An aspartate on a surface helix of the target, the gamma subunit of a Terrabacteria sarcosine oxidase, offers its negative charge amid small and hydrophobic neighbors. Facing it is a helical minibinder of 67 residues. All structures and binding effects here are computed predictions, not experimental findings.

Target sequence: MAERRSPAAAFAGRFETASASGALRLAELPFLTQLNVRVDPASLAADEVAGVLGAPLPTEPGTAVRSGELTVAWLGPDEWLVIAPEGFRYELLRKAVADGRGSVVDVSAQRTTLLVAGPRARDVLAHGCALDLHPSVFGPGRCAQTTLARTQVVLLPQQDGFLVLVRSSFAAYLAAWLLDAATEHLL

Starting binder: SAQEKFEEVQAPARAVPILESRIKKTKSGATRADLTRRLILMAERLARSIVEHRAQARKEGVPDLLN

Here is the predicted structure of the unmutated complex.
Amino acid sequence: MAERRSPAAAFAGRFETASASGALRLAELPFLTQLNVRVDPASLAADEVAGVLGAPLPTEPGTAVRSGELTVAWLGPDEWLVIAPEGFRYELLRKAVADGRGSVVDVSAQRTTLLVAGPRARDVLAHGCALDLHPSVFGPGRCAQTTLARTQVVLLPQQDGFLVLVRSSFAAYLAAWLLDAATEHLL
Amino acid sequence: SAQEKFEEVQAPARAVPILESRIKKTKSGATRADLTRRLILMAERLARSIVEHRAQARKEGVPDLLN
């Protein structure tokens, strides 16, 4: 198979340069497994999905849970995004929702993941995101489907920054925007 | 195979303690009753998966993977 190029691969050098100051870390985390899961949360199938994933499905809007290397983010009343390492096997997950009990769709190609971390990460995102990013209301265990730089993203706060899931076709645009927004904070 | 049947034990085995934890945490009597019903059904599924694994191990002449 031909070697894959990630959606923001052209920005790897510039992200590395911007990260050198220690004020901000920008990177692409490409090729993560991403699964769109739909299931009735009150069903036995949802209980089996939770068993396969090793954690309860979050049912409160704007929440996410971790289970080992997996993150399960709430997208809607019967919809979750499972984010996992490249090569995550999900046959048991599909079995849990078989026979019309739900769906598991591999959407890994739809989005790439950008890391925006470090002490200035929140300041950089604030240039293009109206969401209150203060860690007291938007810290680990939260998630948001929101807009960053006029682009739809899934935003996942981390201990020292954010994961930004962006559609692959807009990844280069958002990477360029991040570098521009970061300029005043790298001085 | 006995291995394949053992792998089918894993999801219900993990789902049971997840449901037990949710039952402990909920303050709603209606939610607790619903989760309890689902726990009973999942425990039955776990028990069946264990029986199936052990039966397959016996058929193959190998020790089961649950001991």

That aspartate is Asp47, and it forms salt bridges with Arg22 on the binder's first helix and Arg38 on its second. Each mutant is compared with the template, the best design so far. Swapped residues always belong to the binder, and the partners they touch belong to the target.

The first mutant changes Ala11 to Asp and Arg45 to Leu. The alanine rests on Val52, and the arginine pairs with Glu48. The predicted effect is strongly negative, and no reliable binding pose emerges. Putting a charge against valine and removing a salt bridge could each be costly.

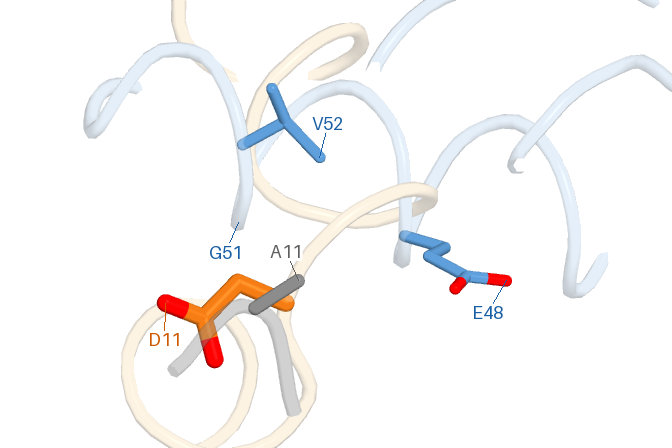
Ala11 to Asp near Glu48, Gly51 and Val52, with the old side chain gray, the new one orange and target residues blue. Throughout, dashed lines are the polar contacts of just the one model drawn; the text counts only contacts that most of the models share.

Next come Glu4 to Met and Pro17 to Ala, where neither original residue has a lasting target contact. The calculation favors this pair, which becomes the template. The new side chains also stay clear of the target, but the binder's Glu8 now lies against Leu92. Contacts hardly explain the gain, though replacing proline may steady the first helix.

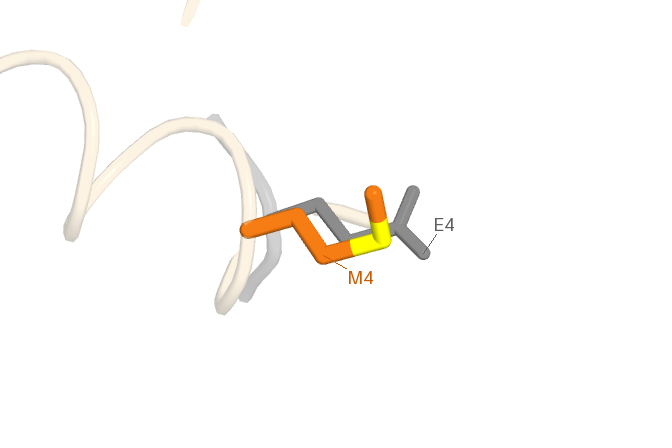
Glu4 to Met, with no target residue near enough to draw.

Arg38 to Trp comes with Arg45 to Lys. Besides pairing with Asp47, Arg38 hydrogen-bonds to the backbone of Pro41 and Ala42; Arg45 bridges to Glu48 but sits near the like-charged Arg101. The mutant is predicted to be highly deleterious, with no dependable pose. Lysine keeps its position positive, whereas tryptophan probably cannot reproduce arginine's network of polar bonds.

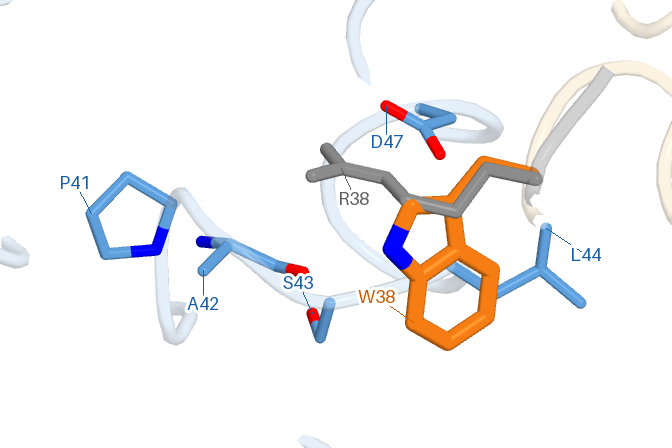
Arg38 to Trp beside Pro41, Ala42 and Asp47.

Glu7 to Ser and Leu19 to Phe alter a salt bridge to Arg89 and a packing contact with Asp47. The calculation strongly disfavors them and cannot place the binder with confidence. Serine gives up the charge, and the ring may crowd Asp47.

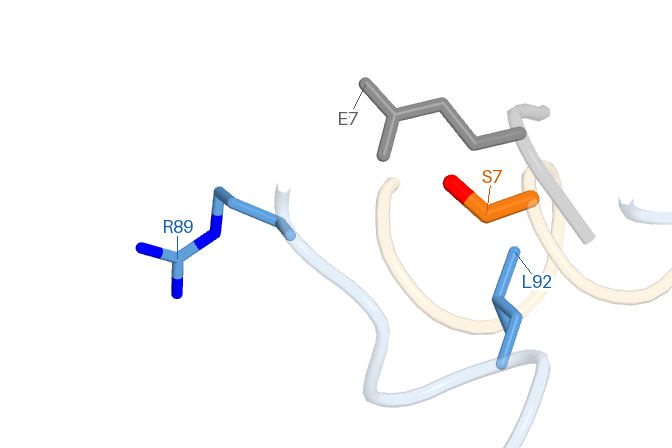
Glu7 to Ser near Arg89 and Leu92.

Ala15, which just grazes Asp47 and Gly51, changes to Asn, while Arg38, the link to Pro41, Ala42 and Asp47, changes to Ser. Again the predicted effect is sharply negative and the pose uncertain. Serine is uncharged and likely too short to span arginine's partners, although the asparagine may share the blame.

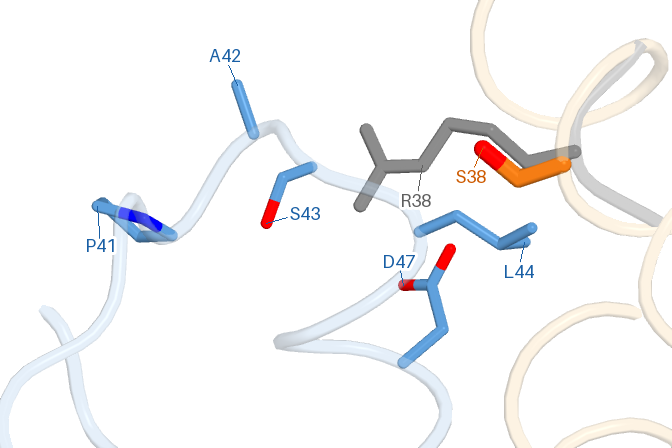
Arg38 to Ser beside Pro41, Ala42 and Asp47.

Arg14 to Leu is paired with Ala15 to Leu. Arg14 lies on Gly51 and hydrogen-bonds to the backbone there and at Val52, while Ala15 skims the same helix. This mutant is heavily disfavored by the calculation, leaving no trustworthy pose. Leucine's side chain cannot donate hydrogen bonds, and position 15 may lack room for it.

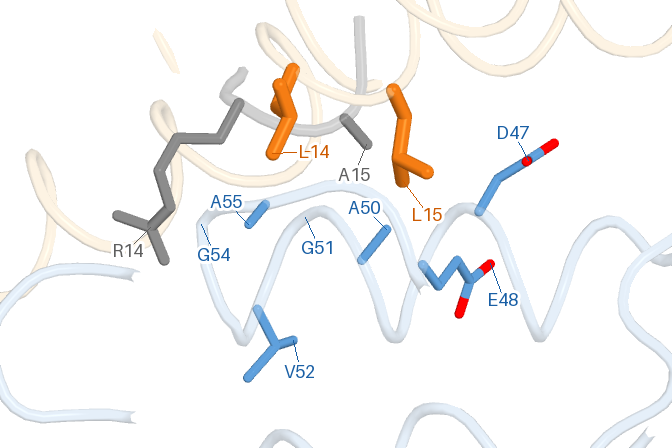
Arg14 to Leu and Ala15 to Leu facing Asp47, Gly51 and Val52.

Another mutant takes Arg14 to Gln and Leu19 to Met, altering the same backbone bonds and the packing on Asp47. It is predicted to be deleterious. Glutamine keeps the bond to Gly51 but not Val52, and methionine still covers Asp47. The binder's Arg38 gains contact with Ser43 and Leu44, but its Glu7 loses Arg89 and its Glu8 loses Leu92, suggesting a small, costly shift in position.

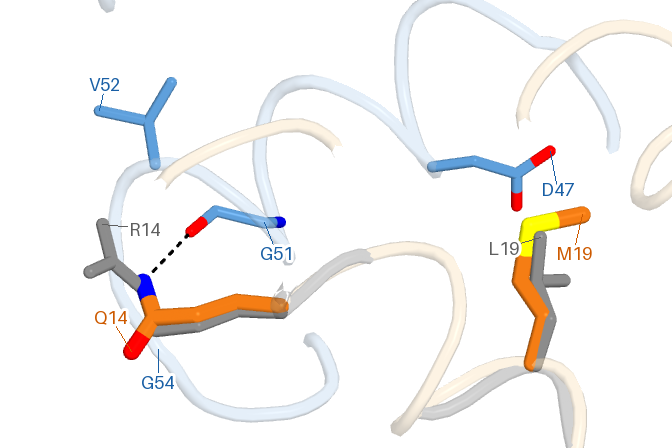
Arg14 to Gln and Leu19 to Met near Asp47, Gly51 and Val52.

Ala15 to Val and Ile18 to Leu involve the light touch on Asp47 and Gly51 and the packing against Ala50, Ala55 and Pro56. Their predicted effect is strongly negative, with no convincing pose. Both swaps preserve hydrophobic character, so shape is the likelier problem.

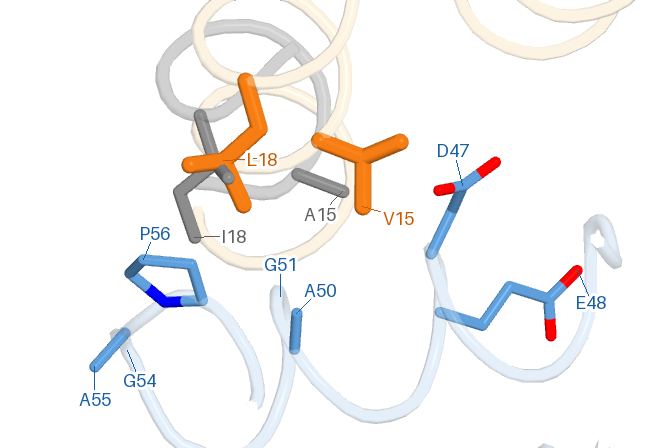
Ala15 to Val and Ile18 to Leu near Ala50, Gly51, Ala55 and Pro56.

Ala15 to Gly and Leu19 to Tyr change two side chains bordering Asp47. The calculation puts this mutant far behind the template and finds no secure pose. Glycine may loosen the helix, and tyrosine, like phenylalanine, may be too bulky.

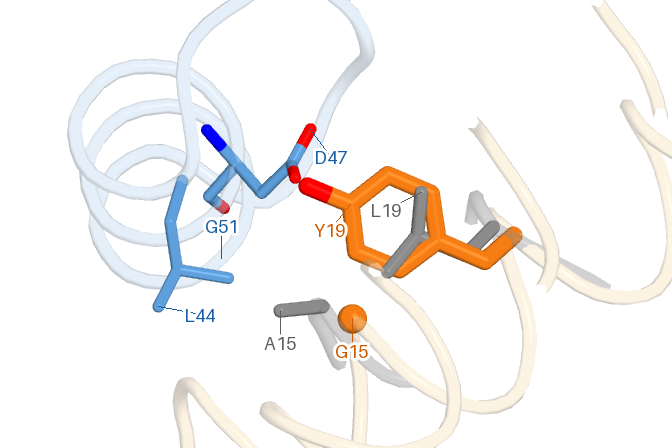
Ala15 to Gly and Leu19 to Tyr near Leu44, Asp47 and Gly51.

With Ala11 to Leu and Arg45 to Ser, the contacts in question are again Val52 and Glu48. The pair is predicted to be very deleterious, and its placement is unresolved. Leucine suits valine chemically but may not fit the gap, while serine cannot form a salt bridge.

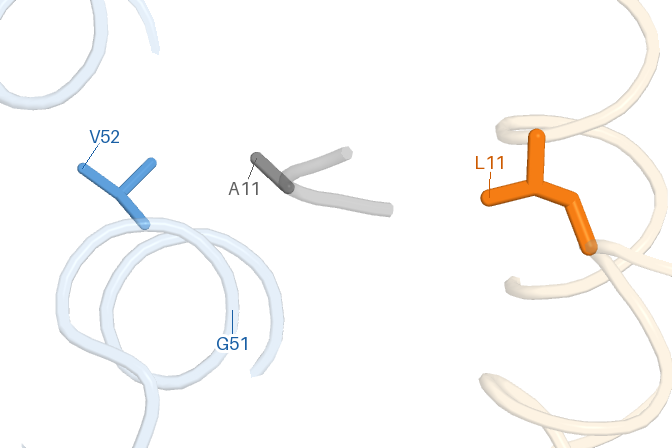
Ala11 to Leu opposite Gly51 and Val52.

Glu7, the partner of Arg89, goes to Gln, and Glu8, which leans on Leu92, goes to Lys. The predicted effect is negative. Neither replacement keeps a stable contact, plausibly because a patch carrying Arg89 and Lys95 prefers acidic neighbors.

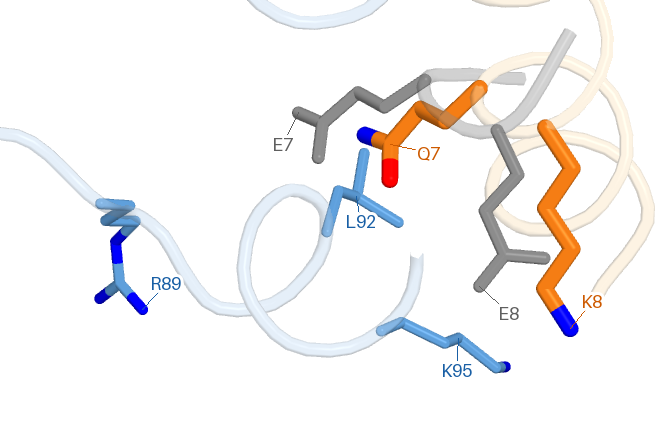
Glu7 to Gln and Glu8 to Lys near Arg89, Leu92 and Lys95.

Arg14 to Met replaces the hydrogen-bond donor to Gly51 and Val52, and Met42 to Val shortens a side chain spread over Leu44, Asp47 and Glu48. The calculation disfavors the result. Met14 packs against Gly51 and Gly54 without hydrogen bonding, Val42 only brushes Leu44 and Asp47, and the binder's Glu8 leaves Leu92. Lost bonds and thinner packing could both contribute.

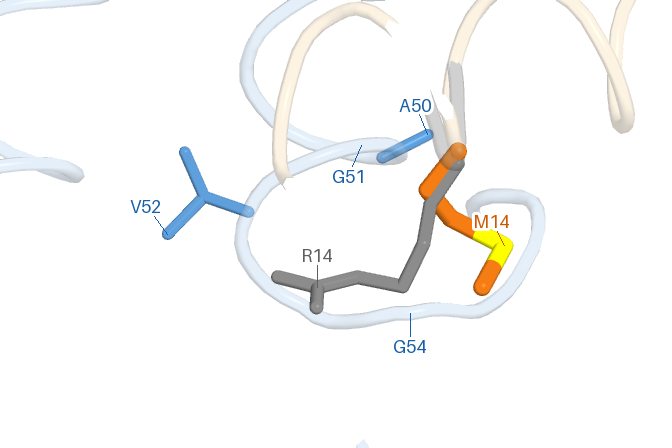
Arg14 to Met near Gly51, Val52 and Gly54.

Ala11 to Gly removes the methyl group on Val52, while the binder's Ala47 to Pro affects a position with no regular target contact. This mutant is predicted to be deleterious. Gly11 scarcely reaches Gly51 and Val52, and Pro47 makes no lasting contact. The binder's Arg14 picks up Gly54, but its Glu7 lets go of Arg89. Both new residues tend to destabilize helices, which may compound the lost packing.

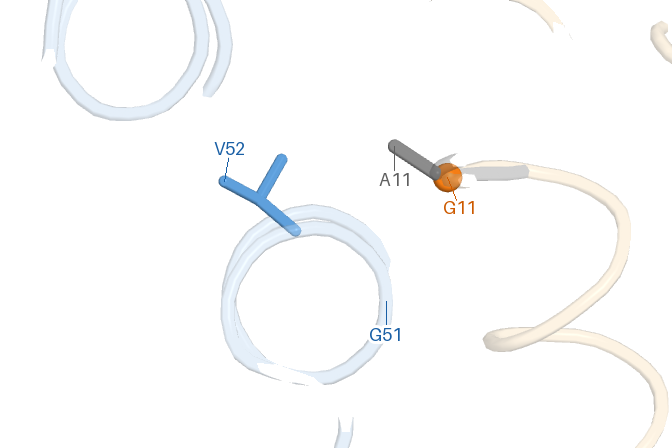
Ala11 to Gly opposite Gly51 and Val52.

Phe6 to Leu and Pro12 to Lys change first-helix residues that have no steady hold on the target. The swaps are predicted to be beneficial, and the mutant becomes the template. Leu6 stays out of contact, and Lys12 just reaches Glu48. The binder's Arg38 and Arg45 now pack against Leu44, although its Arg14 loses the bond to Val52 and its Lys5 nears the positive Lys95. A more regular helix or attraction to Glu48 might explain the gain, but neither swap is tested alone.

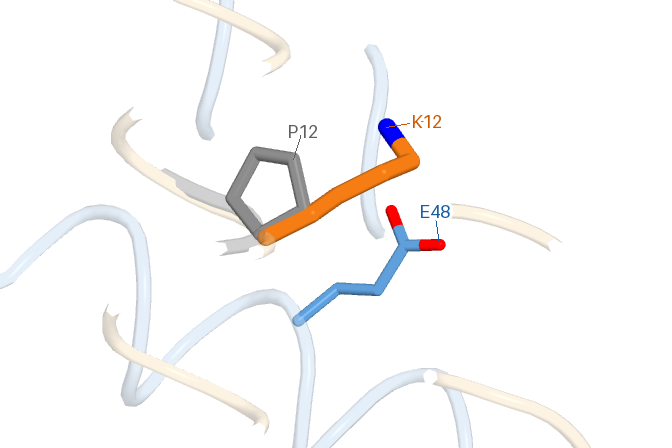
Pro12 to Lys near Glu48.

Leu19 to Asp and Met42 to Phe replace two residues that pack on Asp47, the methionine also covering Leu44 and Glu48. The predicted effect is severely negative, with no credible pose. One aspartate probably repels the other, and a rigid ring may fit less well than flexible methionine.

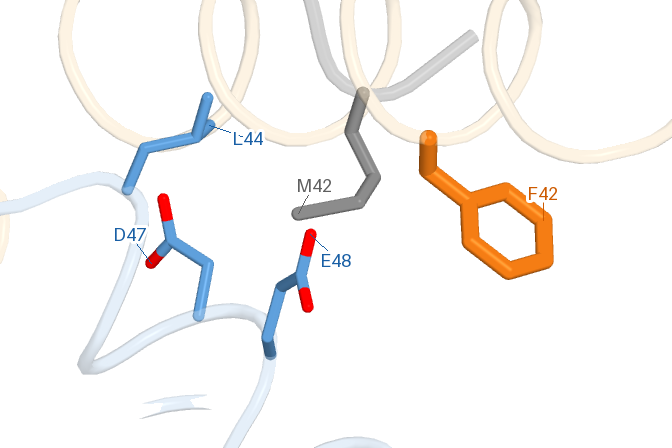
Met42 to Phe facing Leu44, Asp47 and Glu48.

Glu8 to Val and Arg38 to Leu remove the charges that pair with Lys95 and Asp47, along with arginine's backbone hydrogen bonds. The calculation strongly disfavors this mutant, whose pose is also unreliable. Hydrophobic packing probably cannot make up for those polar interactions.

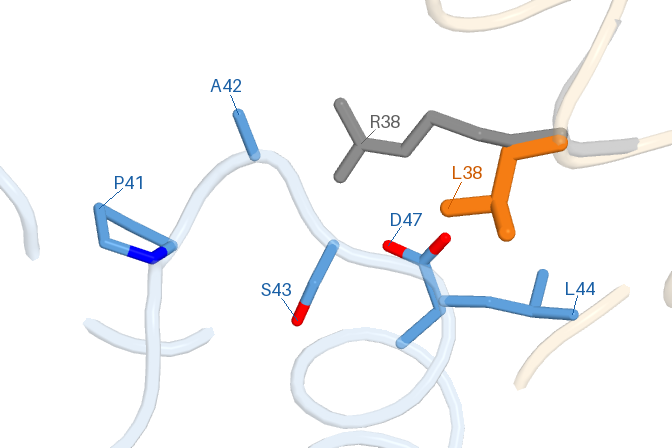
Arg38 to Leu beside Pro41, Ala42, Leu44 and Asp47.

The best design overall carries Glu4 to Met, Phe6 to Leu, Pro12 to Lys and Pro17 to Ala. It is predicted to be far better than the start, with a confidently modelled interface.

Final binder: SAQMKLEEVQAKARAVAILESRIKKTKSGATRADLTRRLILMAERLARSIVEHRAQARKEGVPDLLN

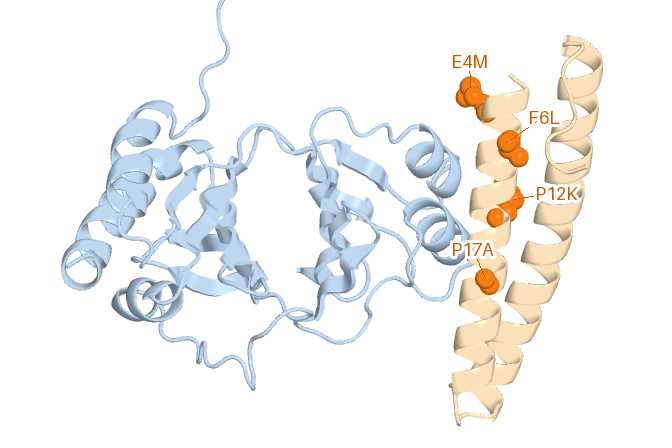
The final complex, with the target pale blue, the binder pale orange and the changed side chains as orange spheres.

For this target, the predictions favor a binder with arginines at 22 and 38 to meet Asp47, at 45 to meet Glu48, and at 14 to bond with the Gly51 backbone. Glutamates at 7 and 8 suit the basic patch around Arg89 and Lys95. Packing comes from the binder's Ile18, Leu19, Leu41 and Met42, with alanines at 11 and 15 where space appears tight. Positions 22 and 41 are never varied, and all swaps come in pairs, so individual preferences remain inferences.

The calculations argue against losing the charged contacts, putting aromatic rings or an acid beside Asp47, and enlarging or shrinking those two alanines. They favor leaving the main contacts intact and giving the first helix residues that suit a helix, since both improved mutants replace a proline there.